# Redesigning a minibinder for the ribonuclease P protein

The target is the ribonuclease P protein component from Cyanophyceae.

Target sequence: MSLARQYRLRSPKAFTQVYRAGKRAGARCLAIKALKLPEQAQSGCSGSRFGISISRKVSKKAVVRNRIKRQIRAALRSLLPQVQAGWQVVISVRSAGAACQYDEFLRELEKLLAKLEVIDGRP

Starting binder: DDDDPYYQYPEAILYSMLSDEEPENVEPFKMLRTKKSAFIILYDKKKDSYIFYWLDLKTGNHILKKNLSKKEALKLFKKYVKKDQ

In silico complex, binder last:
Amino acid sequence: MSLARQYRLRSPKAFTQVYRAGKRAGARCLAIKALKLPEQAQSGCSGSRFGISISRKVSKKAVVRNRIKRQIRAALRSLLPQVQAGWQVVISVRSAGAACQYDEFLRELEKLLAKLEVIDGRP
Amino acid sequence: DDDDPYYQYPEAILYSMLSDEEPENVEPFKMLRTKKSAFIILYDKKKDSYIFYWLDLKTGNHILKKNLSKKEALKLFKKYVKKDQ
Repeated sequence: MSLARQYRLRSPKAFTQVYRAGKRAGARCLAIKALKLPEQAQSGCSGSRFGISISRKVSKKAVVRNRIKRQIRAALRSLLPQVQAGWQVVISVRSAGAACQYDEFLRELEKLLAKLEVIDGRP
Repeated sequence: DDDDPYYQYPEAILYSMLSDEEPENVEPFKMLRTKKSAFIILYDKKKDSYIFYWLDLKTGNHILKKNLSKKEALKLFKKYVKKDQ
């Protein structure tokens, strides 16, 4: 259950710009930084992209970090219809995130993304 | 600092650039982070080879070299650490 390539933040330059200039919001399992691109040009591109950051301090086992990434990507996939254009987002897993489950990731992503206006908060 | 959820983790950027998931046969061998840069060597157990990665933490400029011997990877690591000073 991978996130489609058009929605993935892959460039080190893009990550660095989000870390430097993005707005931030945090919860128990996750924290995010989000940067709205200025004057997004219309093209065939998706416009919004997400990267996931998990430190080895959260878990030293790659299998565990990969499982958490899959759960976060699944939660993101359910929220994609609400995502506004032109955002670059980095999702960071906090230490408590090692014990968190899909439902918690989904709830926190919805809250954090809405707070930073990455998703539309209207029902 | 250790609990800063907004800290830039260079290895996370490296894995995002390489693939969606970390391969289980690849492990960290040597890592250093300064205020300016990150320097990472990974070891691929299946290929018995090394990967060198350098990242400028302010600009996002990077260098990635694959299929290195241990000696080559350590030589690059020392070279780039020295240039960063």

All structures and binding changes here are computational predictions, not measurements.

## Pro5 to Asp, Gln8 to Phe, Ala38 to Val

Binder Pro5 rests on target Ala31 and Arg94, and its backbone hydrogen-bonds to Ser92. Gln8 contacts target Thr16 and Tyr19, while Ala38 has no steady partner.

Following these replacements, the predicted complex is much less stable. Phe8 lies against target Phe15 and Tyr19, but Asp5 only grazes the proline's site. Losing that snug ring may outweigh the aromatic packing.

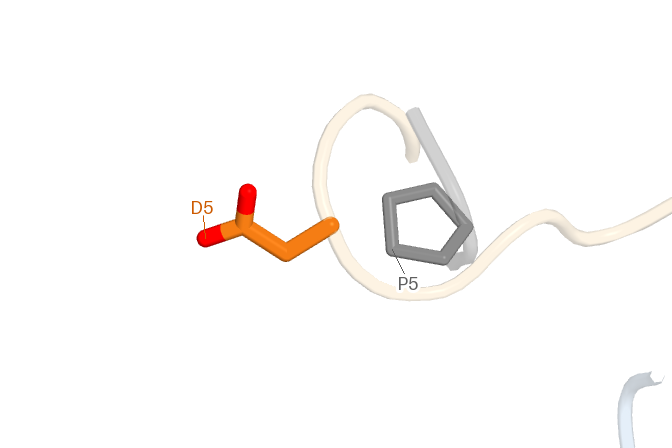
Pro5 to Asp, with no target residue near enough to draw; close-ups show old side chains in gray, new ones in orange and target residues in blue. Dashes in these pictures mark polar contacts in a single prediction; the text follows the consensus of the predictions, so the two can differ.

## Asp2 to Pro, Asp20 to Glu, Glu21 to Lys

The binder's Asp2, Asp20 and Glu21 form salt bridges with target Lys57, Arg8 and Arg70, respectively.

For this mutant, predicted affinity falls sharply relative to the parent sequence. Glu20 keeps its bridge, but the others disappear. Lys21 also brings positive charge to an arginine-rich surface, a plausible penalty.

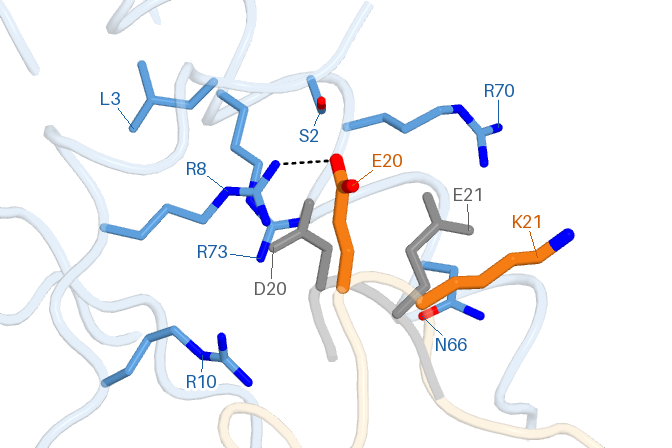
Asp20 to Glu and Glu21 to Lys, with target Arg8, Asn66, Arg70 and Arg73.

## Ala12 to Gln, Glu21 to Trp, Leu57 to Phe

Ala12, in the binder's first helix, sits against target Ser53. Glu21 meets target Asn66 and Arg70, and Leu57 brushes target Thr16.

The computed result is weaker binding. Gln12 adds hydrogen bonds to target Lys69 and the Ile54 backbone, but Trp21 cannot form the Arg70 salt bridge. The new bonds apparently fail to cover the mutant's losses.

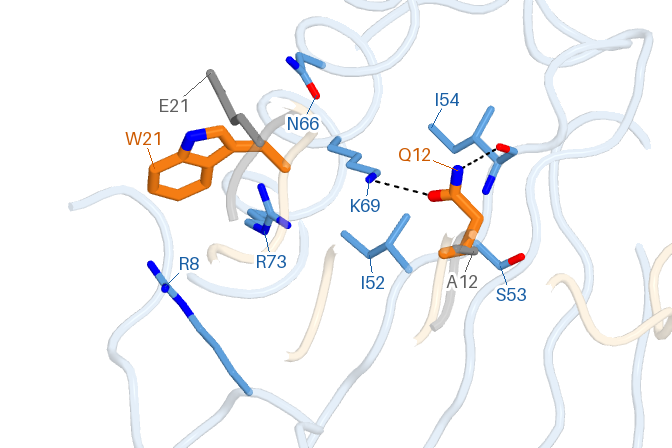
Ala12 to Gln and Glu21 to Trp, with target Ser53, Ile54, Asn66 and Lys69.

## Met17 to Ile, Asp56 to Pro, Thr59 to Met

Binder Met17 packs against target Pro12 and makes a backbone hydrogen bond to Arg10. Asp56 and Thr59 lie at the fringe, near target Thr16.

The modelled complex is likely far looser than with the parent sequence. Ile17 touches more of the target but loses the hydrogen bond, and the binder shifts. Proline may also distort the binder strand containing position 56.

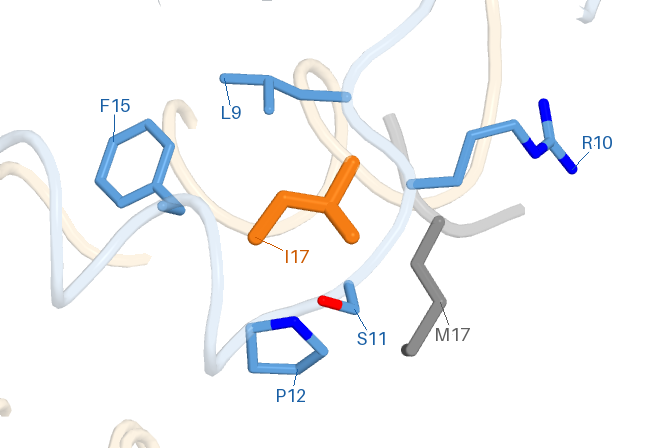
Met17 to Ile, with target Arg10, Ser11, Pro12 and Phe15.

## Pro5 to Trp, Leu18 to Glu, Glu21 to Asp

Binder Pro5 sits on target Ala31 and Arg94, Leu18 skims target Arg10, and Glu21 pairs with target Arg70.

Given these replacements, the mutant is expected to fall short of the parent sequence in binding. Asp21 bridges target Arg70 and Arg73, but Trp5 and Glu18 find no steady partner, and binder Tyr6 loses some contacts. Tryptophan may be too bulky for the proline's site.

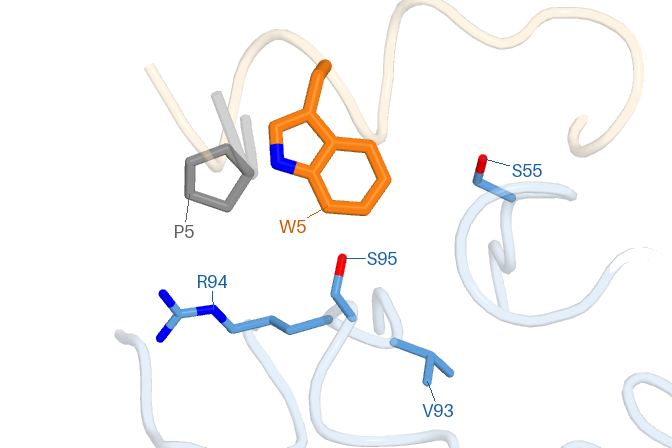
Pro5 to Trp, with target Ser55, Val93, Arg94 and Ser95.

## Tyr15 to Glu

Tyr15, in the binder's first helix, only just reaches target Lys69.

The replacement is predicted to weaken binding. Glu15 forms salt bridges with target Arg65 and Lys69, while binder Glu21 loses Asn66 and Arg70 and Asp20 loses its backbone bond to Arg73. The new pairs may come at the expense of existing ones.

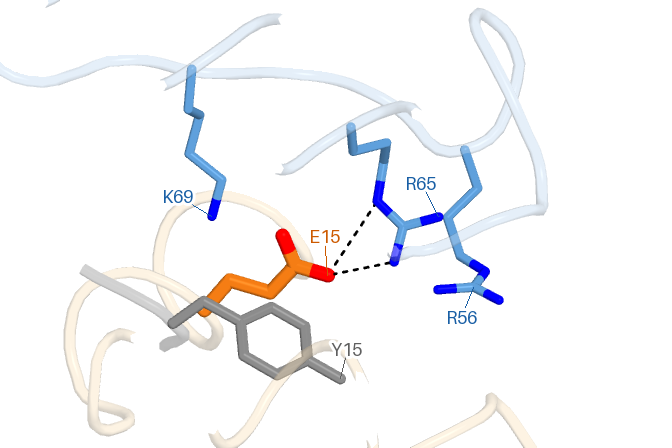
Tyr15 to Glu, with target Arg56, Arg65 and Lys69.

## Asp2 to Glu, Tyr9 to Met, Asp56 to Phe

Binder Asp2 pairs with target Lys57, Tyr9 leans on target Ser55, and Asp56 lightly touches target Thr16.

With these changes, the computed complex is less stable. None of the new side chains engages firmly, and binder Pro5 leaves its site, suggesting that the N-terminal loop is unsettled.

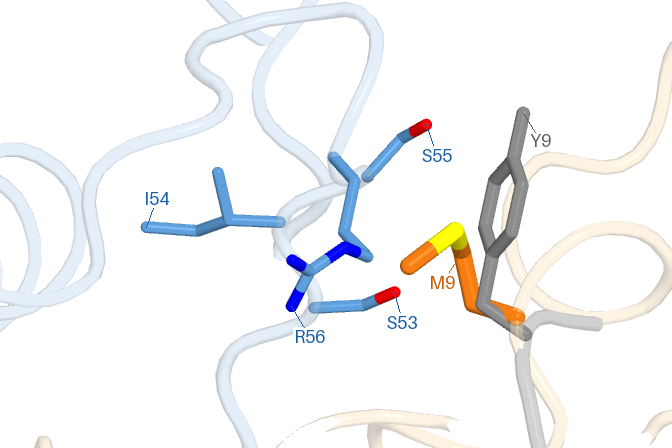
Tyr9 to Met, with target Ser53, Ile54, Ser55 and Arg56.

## Glu21 to Leu, Glu24 to Arg, Pro28 to Ile

In the binder's second helix, Glu21 bridges target Arg70 and Glu24 grazes target Val63. Binder Pro28 rests against target Arg56.

Predicted affinity drops steeply for this mutant, and no reliable binding arrangement emerges. Removing two acids and adding an arginine probably suits this basic target poorly, though the cause is not isolated.

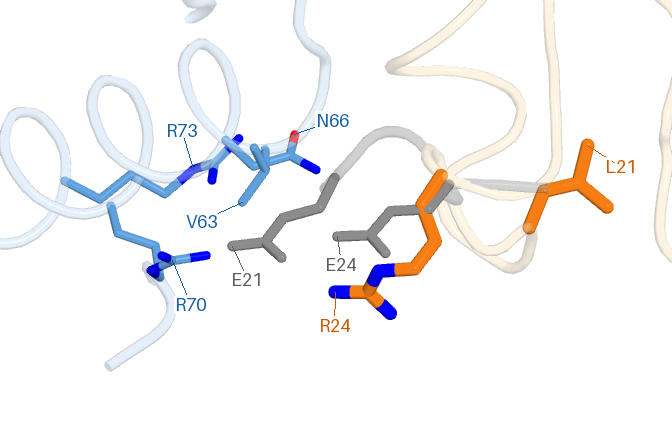
Glu21 to Leu and Glu24 to Arg, overlaid on the parent's pose, with target Val63, Asn66, Arg70 and Arg73.

## Ser16 to Leu

Ser16, in the binder's first helix, lies against target Phe15.

Weaker binding is computed for this replacement. Leu16 keeps that contact and adds a backbone hydrogen bond to target Arg10, but distant binder Pro5 loses its hold. A branched, nonpolar side chain here may nudge the binder out of register.

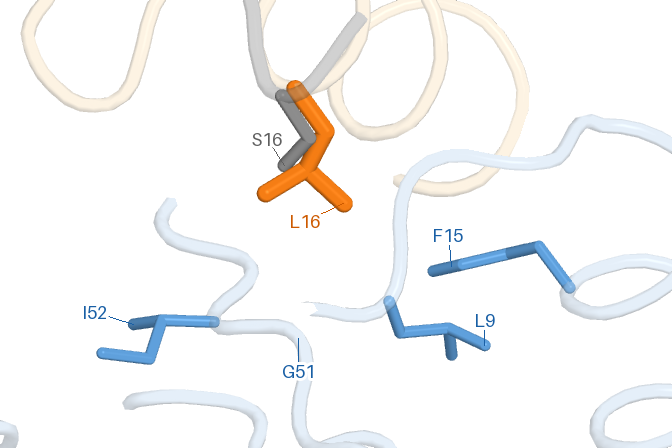
Ser16 to Leu, with target Leu9, Phe15, Gly51 and Ile52.

## Gln8 to Pro, Ser16 to Asn, Pro23 to Val

Binder Gln8 hydrogen-bonds to target Thr16 and packs against Tyr19. Ser16 touches target Phe15, and Pro23 has no lasting contact.

The predicted complex is likely tighter than with the parent sequence, so all three replacements carry forward. Pro8 retains target Tyr19, Val23 brushes target Asn66 and Lys69, and Asn16 adds a hydrogen bond to the target's Ile52 backbone. Binder Asp20 gains a salt bridge to Arg73, although Glu21 loses its own to Arg70. The asparagine's bond and a loop stiffened by proline could both help, but their effects cannot be separated.

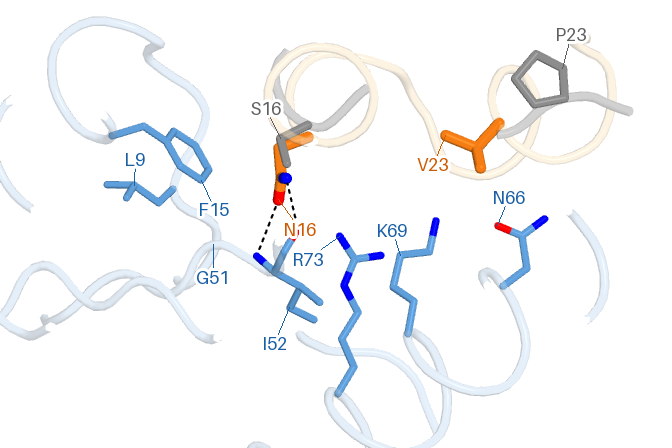
Ser16 to Asn and Pro23 to Val, with target Phe15, Ile52, Asn66 and Lys69.

## Glu11 to Lys

Glu11, in the binder's first helix, makes only glancing contact with target Ser55 and Arg56.

Given this charge reversal, the mutant is expected to bind far less well than the parent sequence. It has no dependable modelled pose. Repulsion from Arg56 and the surrounding basic surface is a reasonable explanation, since charge acts beyond direct contact.

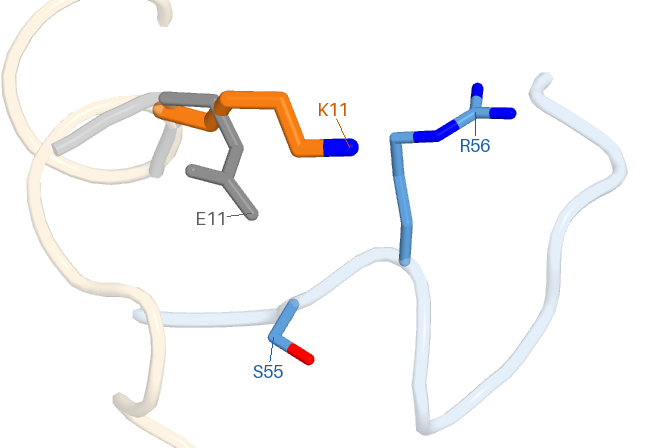
Glu11 to Lys, overlaid on the parent's pose, with target Ser55 and Arg56.

## Tyr53 to Phe

Tyr53, on the binder's third strand, sits at the edge of target Pro12.

Removing its hydroxyl is predicted to improve binding, and Phe53 joins the parent sequence. The ring touches Pro12 as lightly as before, so the contacts do not explain the gain.

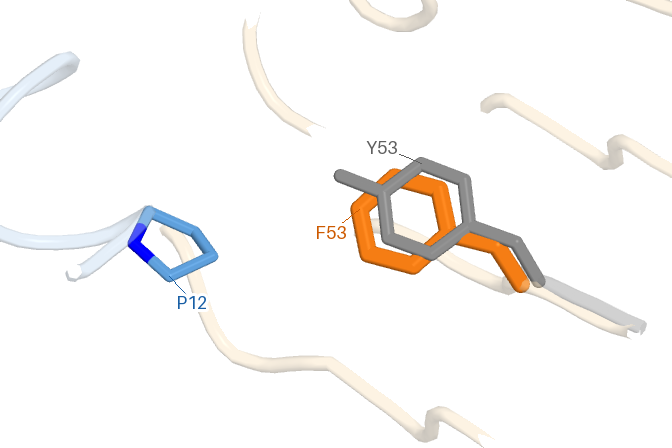
Tyr53 to Phe, with target Pro12.

## Tyr9 to Met, Asn16 to Ser, His62 to Phe

Binder Tyr9 packs against target Ser55 and His62 against target Pro12. Asn16 touches target Phe15 and bonds to the Ile52 backbone.

Following these replacements, the predicted complex is far less stable, with no trustworthy pose. Serine is probably too short to reach Ile52, but either other change could contribute.

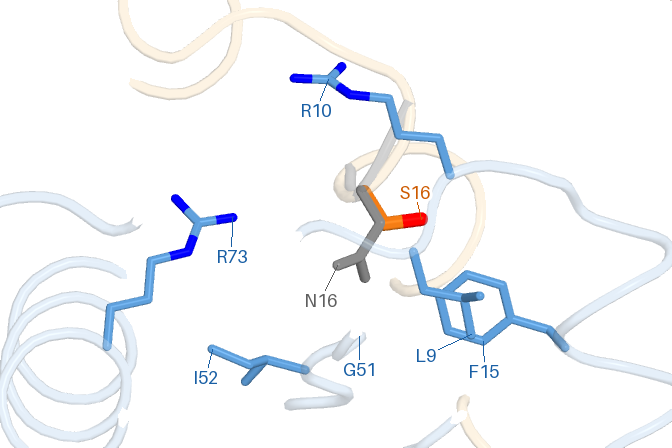
Asn16 to Ser, overlaid on the parent's pose, with target Phe15, Gly51 and Ile52.

## Tyr9 to Lys, Tyr15 to Glu, Ile63 to Phe

Binder Tyr9 rests on target Ser55, while Tyr15 and Ile63 make no steady contact.

For this mutant, predicted affinity stays about level, and the parent sequence is kept. Lys9 merely skims the target and Phe63 stays clear. Glu15 bridges target Arg65 and Lys69, while binder Asp4 and Tyr6 release target Tyr19. Gains and losses seem to cancel.

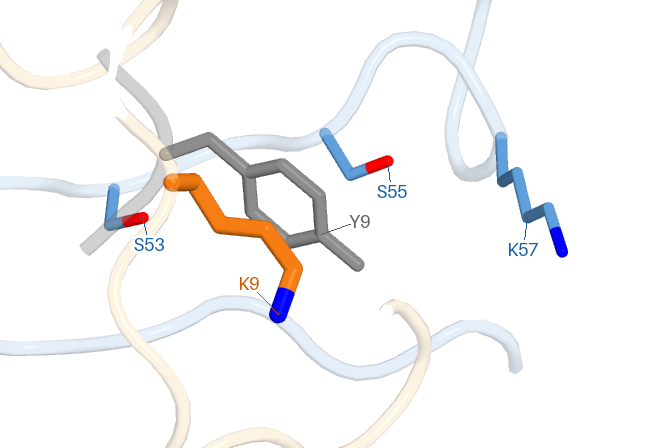
Tyr9 to Lys, with target Ser53, Ser55 and Lys57.

## Tyr6 to Phe

Tyr6, in the binder's N-terminal loop, nestles among target Tyr19, Arg24, Ala25, Ala31, Ile32 and Lys33, and hydrogen-bonds to the Gly26 backbone.

The computed outcome is much weaker binding. Phe6 keeps most of the packing but cannot make the hydrogen bond, and binder residues 4, 6 and 7 all lose target Tyr19. The hydroxyl probably pins the whole loop in place.

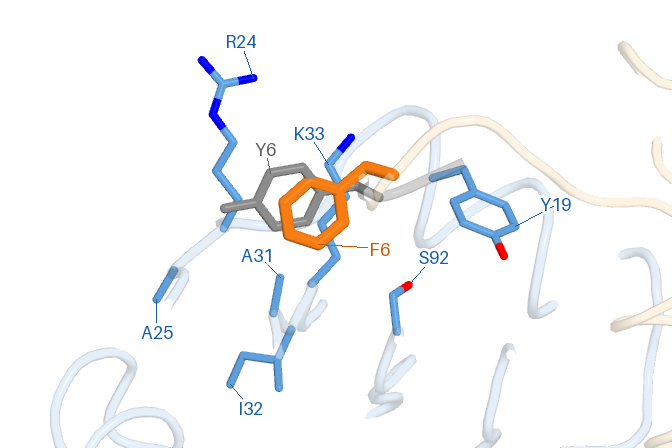
Tyr6 to Phe, with target Tyr19, Arg24, Ala25, Ala31, Ile32 and Lys33.

## Tyr15 to Glu

In the current parent sequence, binder Tyr15 has no steady target partner.

The modelled complex is likely about as tight as before, and the replacement is not kept. Glu15 again pairs with target Arg65 and Lys69, while binder Asp4 and Tyr6 lose target Tyr19. As in both earlier Glu15 mutants, the salt bridges appear to be offset elsewhere.

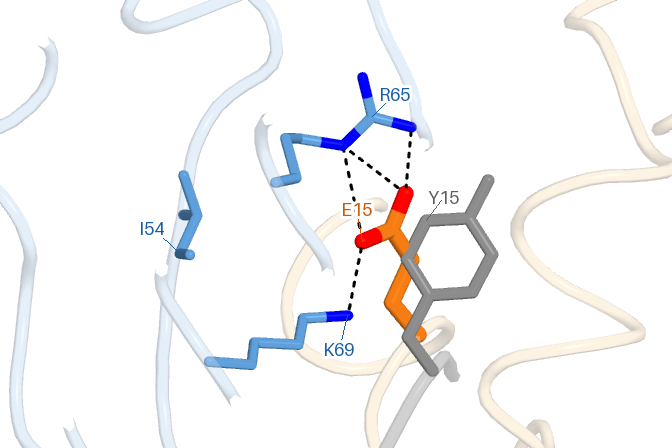
Tyr15 to Glu, with target Ile54, Arg65 and Lys69.

## Asn16 to Ser, Glu24 to Tyr, Phe53 to Tyr

Binder Asn16 bonds to the target's Ile52 backbone. Glu24 brushes target Asn66 and Arg70, and Phe53 grazes target Pro12.

This mutant is expected to fall well short of the parent sequence in binding. Ser16 keeps target Phe15 but loses the hydrogen bond, and Tyr24 finds no partner. The lost bond, the missing acid and the reversal of the favorable Phe53 replacement may all contribute.

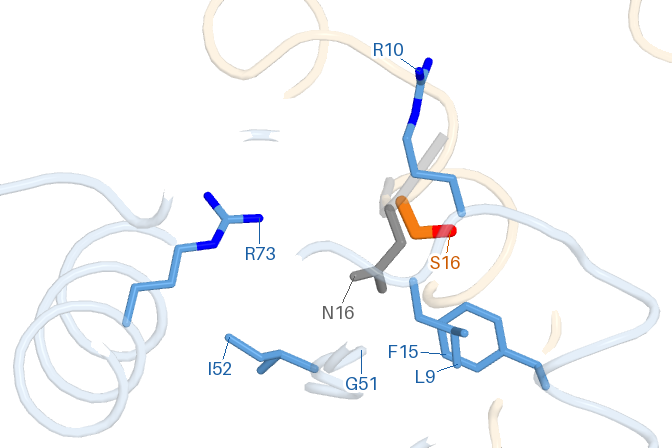
Asn16 to Ser, with target Phe15, Gly51 and Ile52.

## Asp4 to Phe, Glu11 to Lys, Asp20 to Glu

Binder Asp4 hydrogen-bonds to target Tyr19, Glu11 has no steady contact, and Asp20 bridges target Arg8 and Arg73.

Together, the replacements are predicted to weaken binding greatly. The binder shifts: Phe4 moves onto target Ala31 and Ile32, Glu20 switches to target Arg65 and Lys69, and Tyr6 loses its bond to Gly26. Lys11, still without a partner, was damaging alone and probably shares the blame.

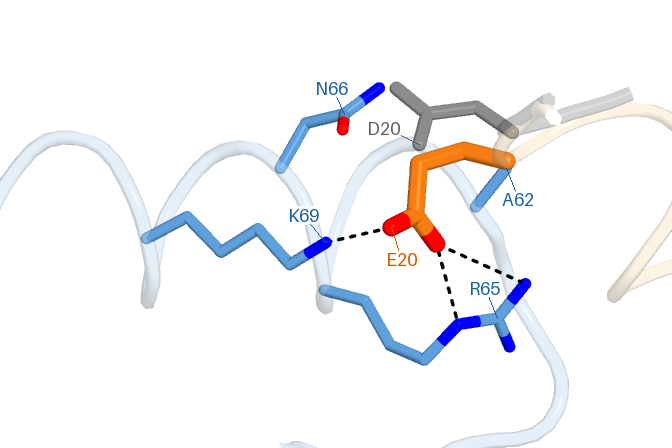
Asp20 to Glu, with target Ala62, Arg65, Asn66 and Lys69.

## What this target wants from a binder

The best design carries Gln8 to Pro, Ser16 to Asn, Pro23 to Val and Tyr53 to Phe. It is predicted to bind far better than the starting binder, with a confidently modelled interface.

Final binder: DDDDPYYPYPEAILYNMLSDEEVENVEPFKMLRTKKSAFIILYDKKKDSYIFFWLDLKTGNHILKKNLSKKEALKLFKKYVKKDQ

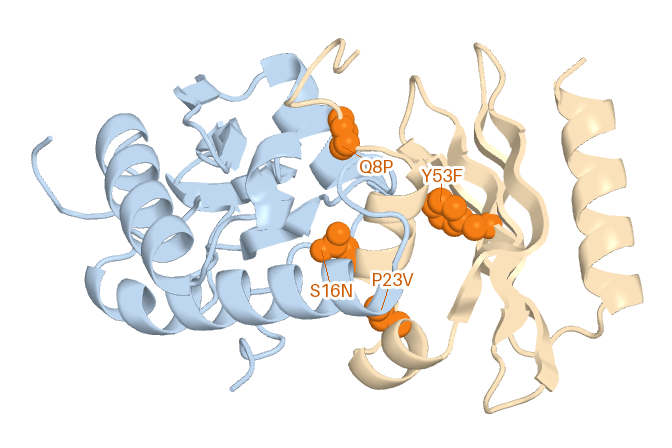
The final complex, with the target in pale blue, the binder in pale orange and the changed side chains as orange spheres.

The predictions favor an N-terminal loop anchored by Tyr6, whose ring packs against the target's strands and whose hydroxyl reaches the Gly26 backbone. Around it, binder Asp4, Tyr7 and Pro8 gather on target Tyr19, while Pro5 rests on target Arg94.

In the first helix, they favor nonpolar Ile13 and Met17 over the target's Pro12 and Phe15 patch, and Ala12 against target Ser53. Position 16 seems to suit a polar side chain long enough to reach the target's Ile52 backbone, though asparagine was never introduced alone. Further along, binder Asp20 supplies an acid for target Arg8 and Arg73, Asn61 bonds to target Lys13, and His62 covers target Pro12. Phenylalanine is preferred to tyrosine at binder position 53.

The predictions argue against lysine at binder position 11, leucine at 16 and removing the Tyr6 hydroxyl. Less directly, they discourage stripping acids from the second helix. Extra salt bridges are not automatically useful on this basic target: those from Glu15 never bring a predicted gain.